The starting design is an antibody Fv directed at the bacterial ribonuclease VapC. Its heavy chain (HC) and light chain (LC) are each numbered sequentially, without an antibody numbering scheme. All structures and effects described here are computed, and none has been confirmed by experiment.

Target sequence: MILVDTSVWVEHLRHGLTRLDTLLQEGEVLIHPWVIGELACGQLRNRRDVLELLQGLPAAVVASDAEVLLLIERNQLMGRGIGYVDAHLLASARLSHCRLWSLDRRLAALAQEQGLADSAHPFQSGQPVDREADQE

Starting design: VH: QVQLQESGPGLVKPSQTLSLTCTVSGYSIDDYYNWNWIRQHPGKGLEWIGYIEDPVYIYYNPSLKSRVTISRDTSKNQFSLKLSSVTAADTAVYYCARLDQDVTYWGQGTLVTVSS VL: DVVMTQSPLSLPVTLGQPASISCRSSQSVKSYFLGNRLEWFQQRPGQSPRLLIYGASDHASGVPDRFSGSGSGTDFTLKISRVEAEDVGVYYCYQSWNAARTFGQGTKLEIK

The two are predicted to dock like this:
């Protein structure tokens, strides 16, 4: 199961992402209520259908504010260039025992440091064979 | 305006590596669009070779997977194709392309001939 | 792999007459959020391919109204209501639902 961040959904809805389509077909996508909220604040083609489909996906566990504040302190997330919503997503991924996928470089780096980063799997027919992630 | 241009040797000897570069202008390849290689054998149809989807994922045609590498150089705004161990069967026009839902951009194509 | 099968492979047509090209996929190409991941490309002699139809039925920019696409899931059709001389070329269906993208074999449209 993979919790998918707003940045990934924006690109998928704009031009399609092969990986997200694959994960959706396999039933491996978790949605977060705040991700739905962020998408709802934007311009969406087929808005009602898209929001309805998002609300039909399995939801990640939502962390309490106390749980998120504890995560920030214990993992030294302050000053790392992420917002409170990003910290909520990290906390929710931990509580849901899932990986986090984000195209935001700062959030993706923090997810990797915490062992939450998504990993590519070898595929037989045209699925990812290599990751070019972490060009660092 | 987004433009794509293929470049590389037009003649490659059997067993060597075919190497092509696509130079992109009017758009940064560091963004999240799909950067594709496609080929067309003489008098034949289109064959998808592979693409890069954002820096994380690369997808290859299963029939070519063992011989193909696609990479990018963001400093030059270029992405590249390497096809190893070529034979005469790899003679084709090679296209680079950006494929989106409602807009596509194609290079003009470059003929690569594999011959002794 | 998703196999895309076009019919016919050769299509001679009289100027001003309608033309119809069928494309069938071995699996559904319908995405949850994006609809049908099926495109039609036109390749005129000596040119790079160009997009005609995306999402099975939507026109790309600058495509004449005489072109129309229809179908869903596995069965798709490209129609030209009145064939013009500039329509000569090869037409390909293409799916982007599966990671391994595939084209149909192509349909060569010729004027009788």
């Amino acid at each position: 199961m993979i919790l998918v961040d707003t940045s990934v959904w924006v690109e998928h809805l704009r031009h399609g992402l092969t990986r997200l389509d694959t994960l959706l077909q396999e039933g491996e996508v978790l949605i977060h209520p705040w991700v739905i909220g962020e998408l709802a604040c934007g311009q969406l083609r087929n808005r009602r259908d898209v929001l309805e489909l998002l609300q039909g996906l399995p939801a990640a566990v939502v962390a309490s504010d106390a749980e998120v504040l504890l995560l920030i302190e214990r993992n030294q997330l302050m000053g790392r260039g992420i917002g409170y919503v990003d910290a909520h997503l990290l906390a929710s991924a931990r509580l849901s025992h899932c990986r986090l996928w984000s195209l935001d470089r700062r959030l993706a780096a923090l997810a990797q440091e915490q062992g939450l980063a998504d990993s590519a799997h070898p595929f037989q027919s045209g699925q990812p064979v290599d990751r070019e992630a972490d060009q660092e | 305006q987004v433009q794509l241009q293929e470049s590389g040797p037009g003649l490659v000897k059997p067993s060597q590596t075919l190497s092509l570069t696509c130079t992109v202008s009017g758009y940064s390849i560091d963004d999240y669009y799909n950067w594709n290689w496609i080929r067309q054998h003489p008098g034949k149809g289109l064959e998808w070779i592979g693409y890069i989807e954002d820096p994380v994922y690369i997808y290859y045609n299963p029939s070519l997977k063992s011989r193909v590498t696609i990479s990018r150089d963001t400093s030059k705004n270029q992405f590249s194709l390497k096809l190893s161990s070529v034979t005469a069967a790899d003679t084709a026009v090679y296209y680079c392309a950006r494929l989106d839902q409602d807009v596509t951009y194609w290079g003009q194509g470059t003929l690569v001939t594999v011959s002794s | 792999d998703v196999v895309m099968t076009q019919s016919p492979l050769s299509l001679p047509v009289t100027l001003g007459q309608p033309a119809s090209i069928s494309c069938r996929s071995s699996q559904s190409v319908k995405s949850y959020f994006l609809g049908n991941r099926l495109e039609w490309f036109q390749q005129r002699p000596g040119q790079s391919p160009r997009l005609l139809i995306y999402g099975a039925s939507d026109h790309a920019s600058g495509v004449p109204d005489r072109f129309s696409g229809s179908g869903s899931g596995t069965d798709f059709t490209l129609k030209i209501s009145r064939v013009e001389a500039e329509d000569v070329g090869v037409y390909y269906c293409y799916q982007s639902w599966n990671a391994a993208r595939t084209f149909g074999q192509g349909t060569k449209l010729e004027i009788k």

The HC sits over a largely polar surface. HC Tyr33 hydrogen-bonds to target Arg14, while HC Tyr51 and Glu53, together with LC Arg101, hydrogen-bond to target Thr18. The LC covers a more hydrophobic patch, where LC Phe33 rests among target Trp9, Leu24, Leu53, Leu54 and Leu57. Each candidate is built from and compared with the best design so far, called the reference.

The HC N34D candidate is predicted to associate with the target far less readily than the reference. HC Asn34, in CDR-H1, makes no persistent contact with VapC, yet with aspartate the complex cannot be modelled reliably. Lost contacts offer no explanation, though the new charge may disturb the loop's support.

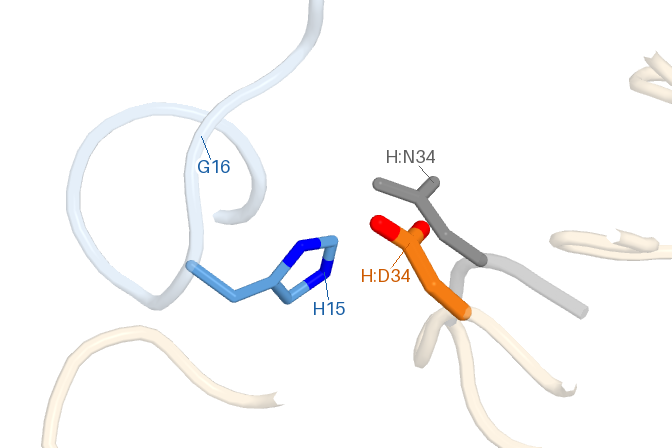
HC N34D near target His15 and Gly16, with the old side chain gray, the new one orange and target residues blue. These views use one predicted model apiece and draw its polar contacts as dashes; a bond that most other predictions lack is treated as absent in the text.

It would seem that HC Y27D/LC F33Y leaves predicted affinity much lower, and no dependable binding arrangement emerges. HC Tyr27, in CDR-H1, has no lasting target contact, whereas LC Phe33, in CDR-L1, occupies the hydrophobic patch. Burying a hydroxyl among leucines could be costly, but the two changes cannot be judged separately.

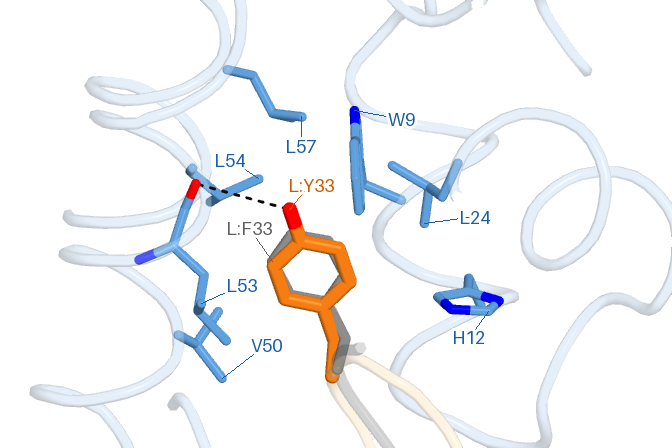
LC F33Y with target Trp9, Leu24, Leu53, Leu54 and Leu57.

Following HC Y32F/Y33F, predicted affinity decreases. Both CDR-H1 rings lose their hydroxyls, and the binder moves. Position 32 keeps target Glu11 but loses Leu103 and a backbone hydrogen bond with His15. Position 33 gives up its hydrogen bond to target Arg14 and only grazes Glu11 and His15. A new salt bridge from LC Asp58 to target Arg45 apparently cannot compensate.

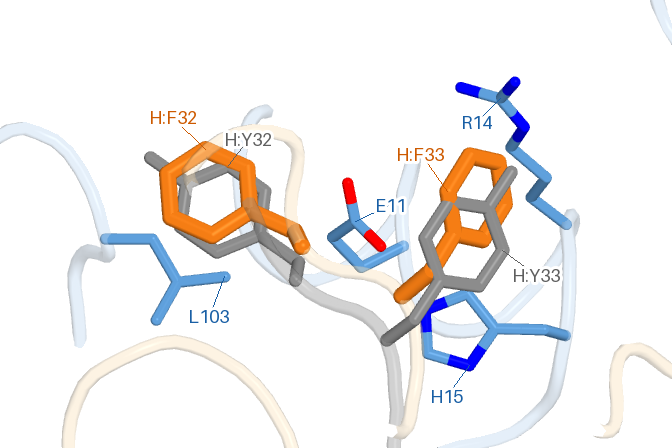
HC Y32F/Y33F with target Glu11, Arg14, His15 and Leu103.

With LC A100S, binding is expected to stay about level with the reference. The CDR-L3 alanine only brushes target Ser125, and serine finds no regular partner, as befits a peripheral site. The binder repositions and HC Glu53 loses a hydrogen bond to target Thr18. The starting design remains the reference.

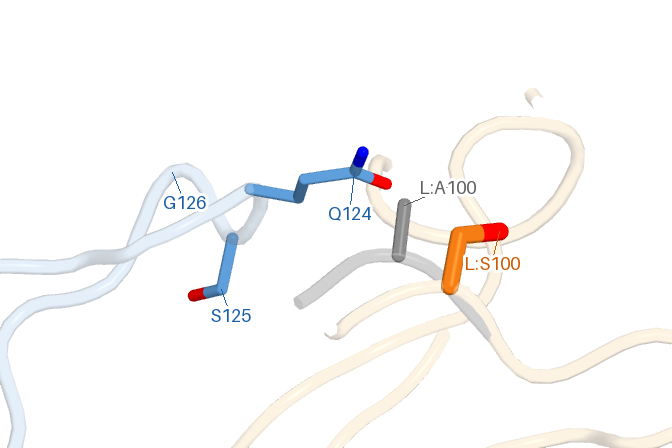
LC A100S beside target Gln124, Ser125 and Gly126.

Relative to the reference, HC Y59F/LC R101S makes the predicted interaction far weaker, leaving the binder's placement uncertain. HC Tyr59, in CDR-H2, lies against target Thr18, and LC Arg101, in CDR-L3, hydrogen-bonds to it. Removing a hydroxyl and a long hydrogen-bond donor together plausibly undermines this polar cluster, though either change could dominate.

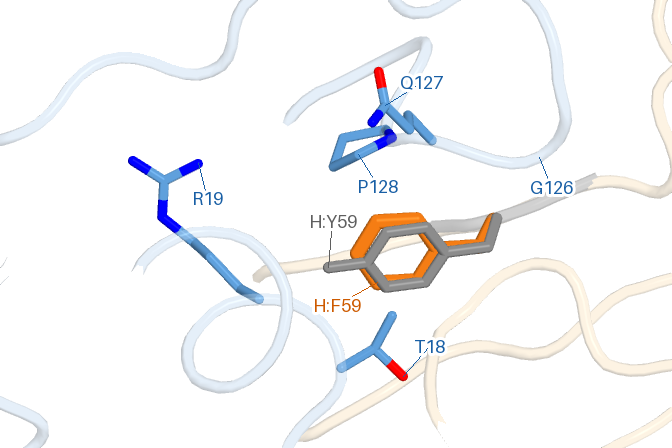
HC Y59F, superimposed on the earlier design's pose, with target Thr18, Arg19 and Pro128.

The binder carrying LC Y32L shows a gain in predicted affinity. In CDR-L1, the tyrosine lies against target Leu24, whereas the leucine meets Leu53. A smaller, wholly nonpolar side chain probably suits this leucine-rich surface. HC Tyr57 also gains target Phe123, although HC Asp30 loses its salt bridge to Arg105 and HC Asp100 loosens from His15. This candidate becomes the reference.

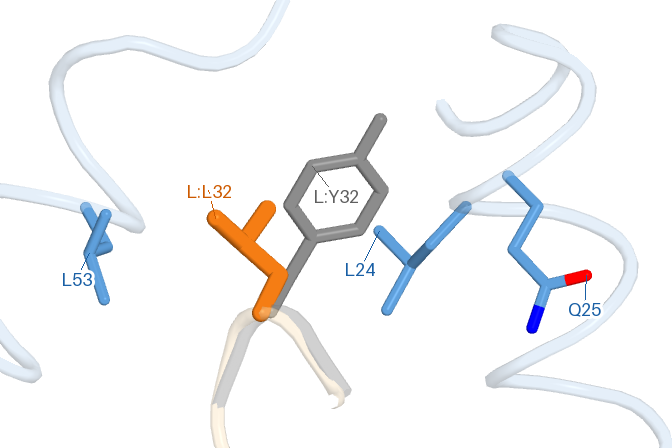
LC Y32L with target Leu24, Gln25 and Leu53.

The HC D102E/LC N98R candidate is predicted to associate about as readily as the reference. Neither original CDR3 residue engages the target consistently. The glutamate just reaches target Arg45, and the arginine hydrogen-bonds to Gln25. As the binder moves, however, HC Tyr57 leaves target Phe123, so gains and losses may cancel. Neither change is kept.

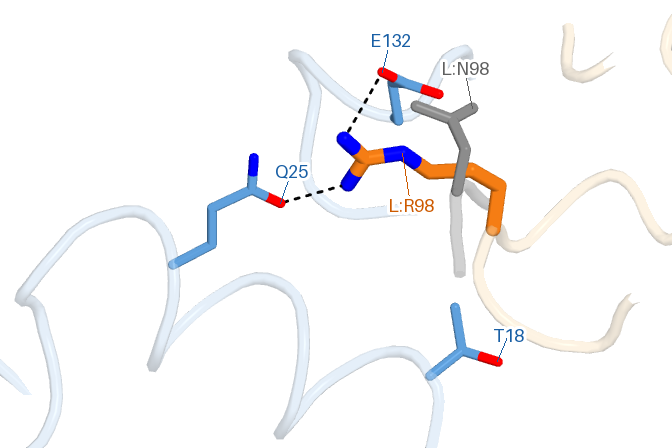
LC N98R with target Thr18, Gln25 and Glu132.

It would seem that HC D54V/LC W97F leaves predicted affinity higher. In CDR-H2, an unengaged aspartate becomes a valine that lightly touches target Leu17. In CDR-L3, phenylalanine keeps the tryptophan's contact with target Gln25 and adds Asp21. The binder resettles, bringing HC Tyr32 and Tyr33 against target His15 and Arg14, respectively, while some other contacts lapse. Shedding a charge near leucine and fitting a smaller ring could each help, and both changes enter the reference.

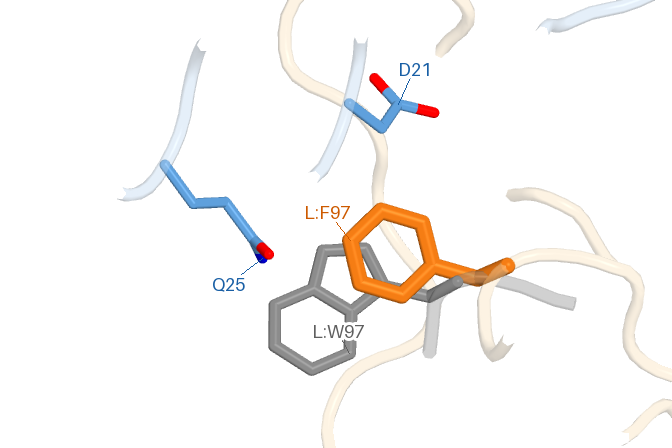
LC W97F with target Asp21 and Gln25.

Following HC D100S/Q101L, predicted affinity is roughly maintained. In CDR-H3, position 100 only skims target His15 as either residue, while leucine lies more firmly against Arg14 and His15 than glutamine does. Possibly offsetting this, LC Arg37 loses a hydrogen bond to the target His15 backbone and LC Asp58 loses its salt bridge to Arg45. The reference stands.

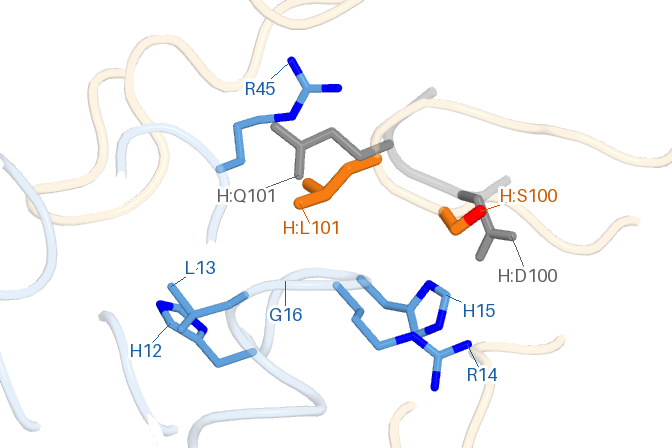
HC D100S/Q101L with target Arg14, His15 and Arg45.

With HC P55D/LC N98R, binding is expected to stay about level. Aspartate preserves the CDR-H2 proline's contact with target Leu103, and the arginine makes only glancing contact with Gln25. In an altered orientation, HC Val54 gains contact with target Leu17 and Leu103, while HC Tyr32 and Tyr33 lose interactions with His15 and Arg14. The apparent exchange is not carried forward.

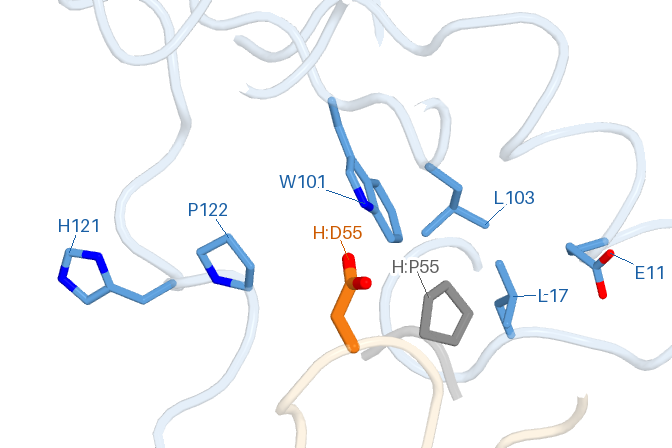
HC P55D with target Leu17, Trp101 and Leu103.

Relative to the reference, HC Q101L/LC N98R makes the predicted interaction stronger. The leucine lies against target Arg14 and His15, whose side chains offer nonpolar surface despite their polar groups, and the arginine hydrogen-bonds to Gln25. HC Asp100 now hydrogen-bonds to target His15, and HC Val56 meets His121 and pairs its backbone with that of Arg131. HC Tyr32 loses its bond with target His15, and HC Tyr33 releases Arg14. Both changes were neutral with other partners, so their value may depend on context, including retention of HC Asp100. This pair joins the reference.

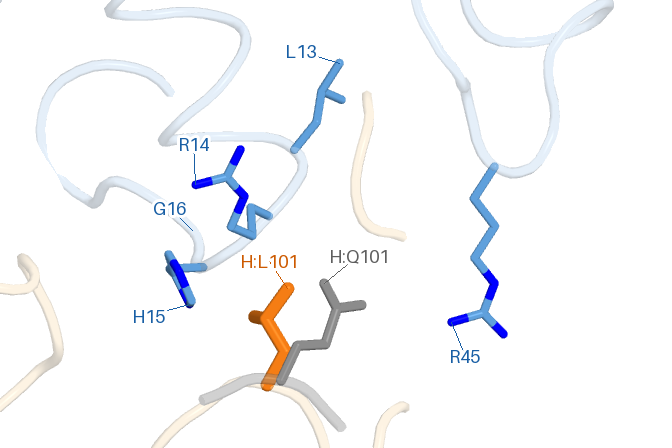
HC Q101L with target Leu13, Arg14 and His15.

The binder carrying HC E53Q/P55D shows a loss of predicted affinity. HC Glu53 contacts target Leu17 and hydrogen-bonds to both the side chain and backbone of Thr18, whereas glutamine bonds only to the Gly16 backbone. HC Asp55 loses target Leu103, and the HC Val56 bond with Arg131 disappears. Since P55D was tolerated earlier, the missing carboxylate at 53 is a plausible cause, but it is not tested alone.

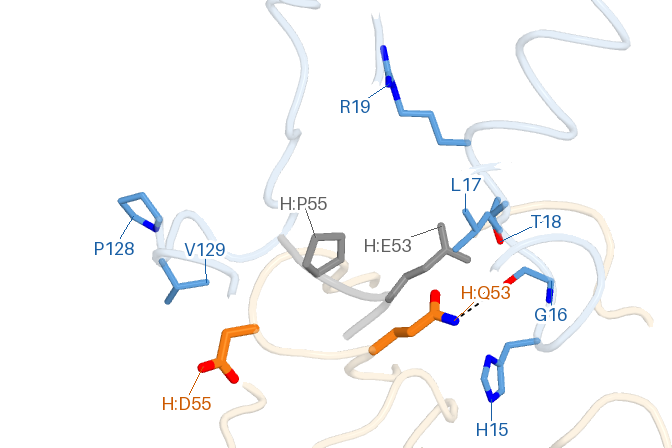
HC E53Q/P55D with target Gly16, Leu17, Thr18 and Arg19.

The HC Y57F/LC A100R candidate is predicted to associate less readily than the reference. In CDR-H2, phenylalanine stays against target Arg19 and Ala120 and reaches Arg131, but loses His121, Ala133 and the tyrosine's hydrogen bond to the Ala120 backbone. LC Arg100 finds no partner where alanine brushed target Gln135. Although HC Tyr33 regains target Arg14, the missing hydroxyl or the unpaired charge may cost more.

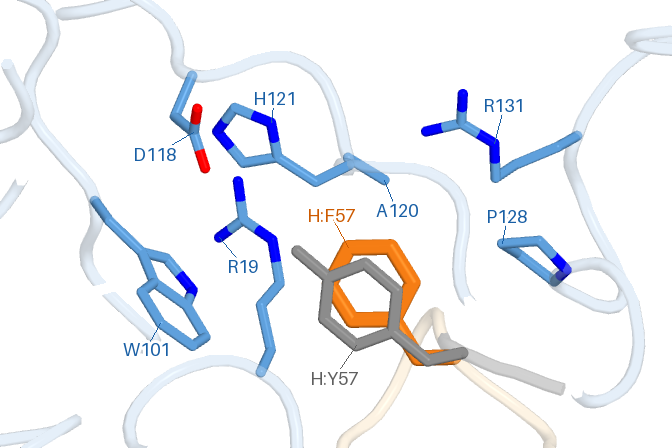
HC Y57F with target Arg19, Ala120, His121 and Arg131.

It would seem that HC Y60D/LC F33L leaves predicted affinity much lower. HC Tyr60, in CDR-H2, lies against target Glu132 and makes a backbone hydrogen bond with Gln135, whereas aspartate only grazes Ser125 and Gln127. The binder moves, and the backbone pairing of HC Val56 and Ile58 with target Arg131 is lost. LC Leu33 keeps target Trp9 and Leu53 and adds Val50, but relinquishes Leu13, Leu24, Leu54 and Leu57. Charge repulsion near Glu132 and an underfilled hydrophobic patch may both contribute.

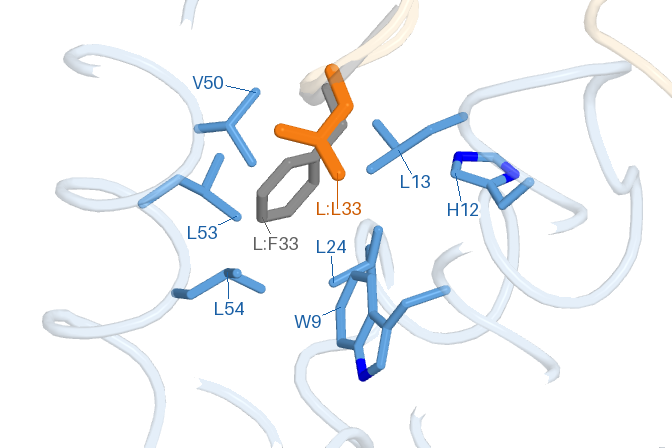
LC F33L with target Trp9, Leu24, Val50, Leu53 and Leu54.

The best design overall carries HC D54V/Q101L and LC Y32L/W97F/N98R. It is predicted to bind far better than the starting design, with a confidently modelled interface.

Its sequence is: VH: QVQLQESGPGLVKPSQTLSLTCTVSGYSIDDYYNWNWIRQHPGKGLEWIGYIEVPVYIYYNPSLKSRVTISRDTSKNQFSLKLSSVTAADTAVYYCARLDLDVTYWGQGTLVTVSS VL: DVVMTQSPLSLPVTLGQPASISCRSSQSVKSLFLGNRLEWFQQRPGQSPRLLIYGASDHASGVPDRFSGSGSGTDFTLKISRVEAEDVGVYYCYQSFRAARTFGQGTKLEIK

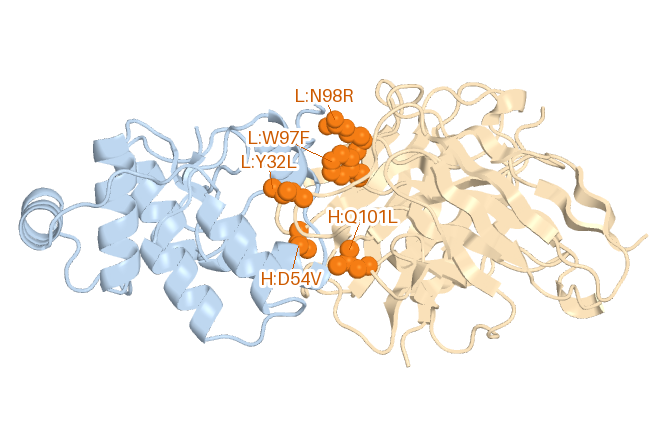
The whole final complex, with the target pale blue, the binder pale orange and side chains that differ from the start shown as orange spheres.

For the hydrophobic patch around target Trp9 and Leu53, the predictions favor phenylalanine at LC 33 with leucine at LC 32. Around target Thr18, they favor retaining HC Tyr51, Glu53 and Tyr59 and LC Arg101. Target Arg14 and His15 are served by HC Leu101, supported by hydrogen bonds to His15 from HC Tyr33 and Asp100, while target Asp21 and Gln25 suit LC Phe97 with Arg98. The target's C-terminal stretch is held by HC Tyr57 and Tyr60, by backbone pairing through HC Val56 and Ile58, and by salt bridges from HC Lys65 to Glu132 and HC Arg72 to Asp130.

The predictions argue against aspartate at HC 34 and, less certainly because the changes came in pairs, against stripping hydroxyls from interface tyrosines, replacing LC Phe33, weakening the polar cluster at target Thr18 or placing an acid at HC 60.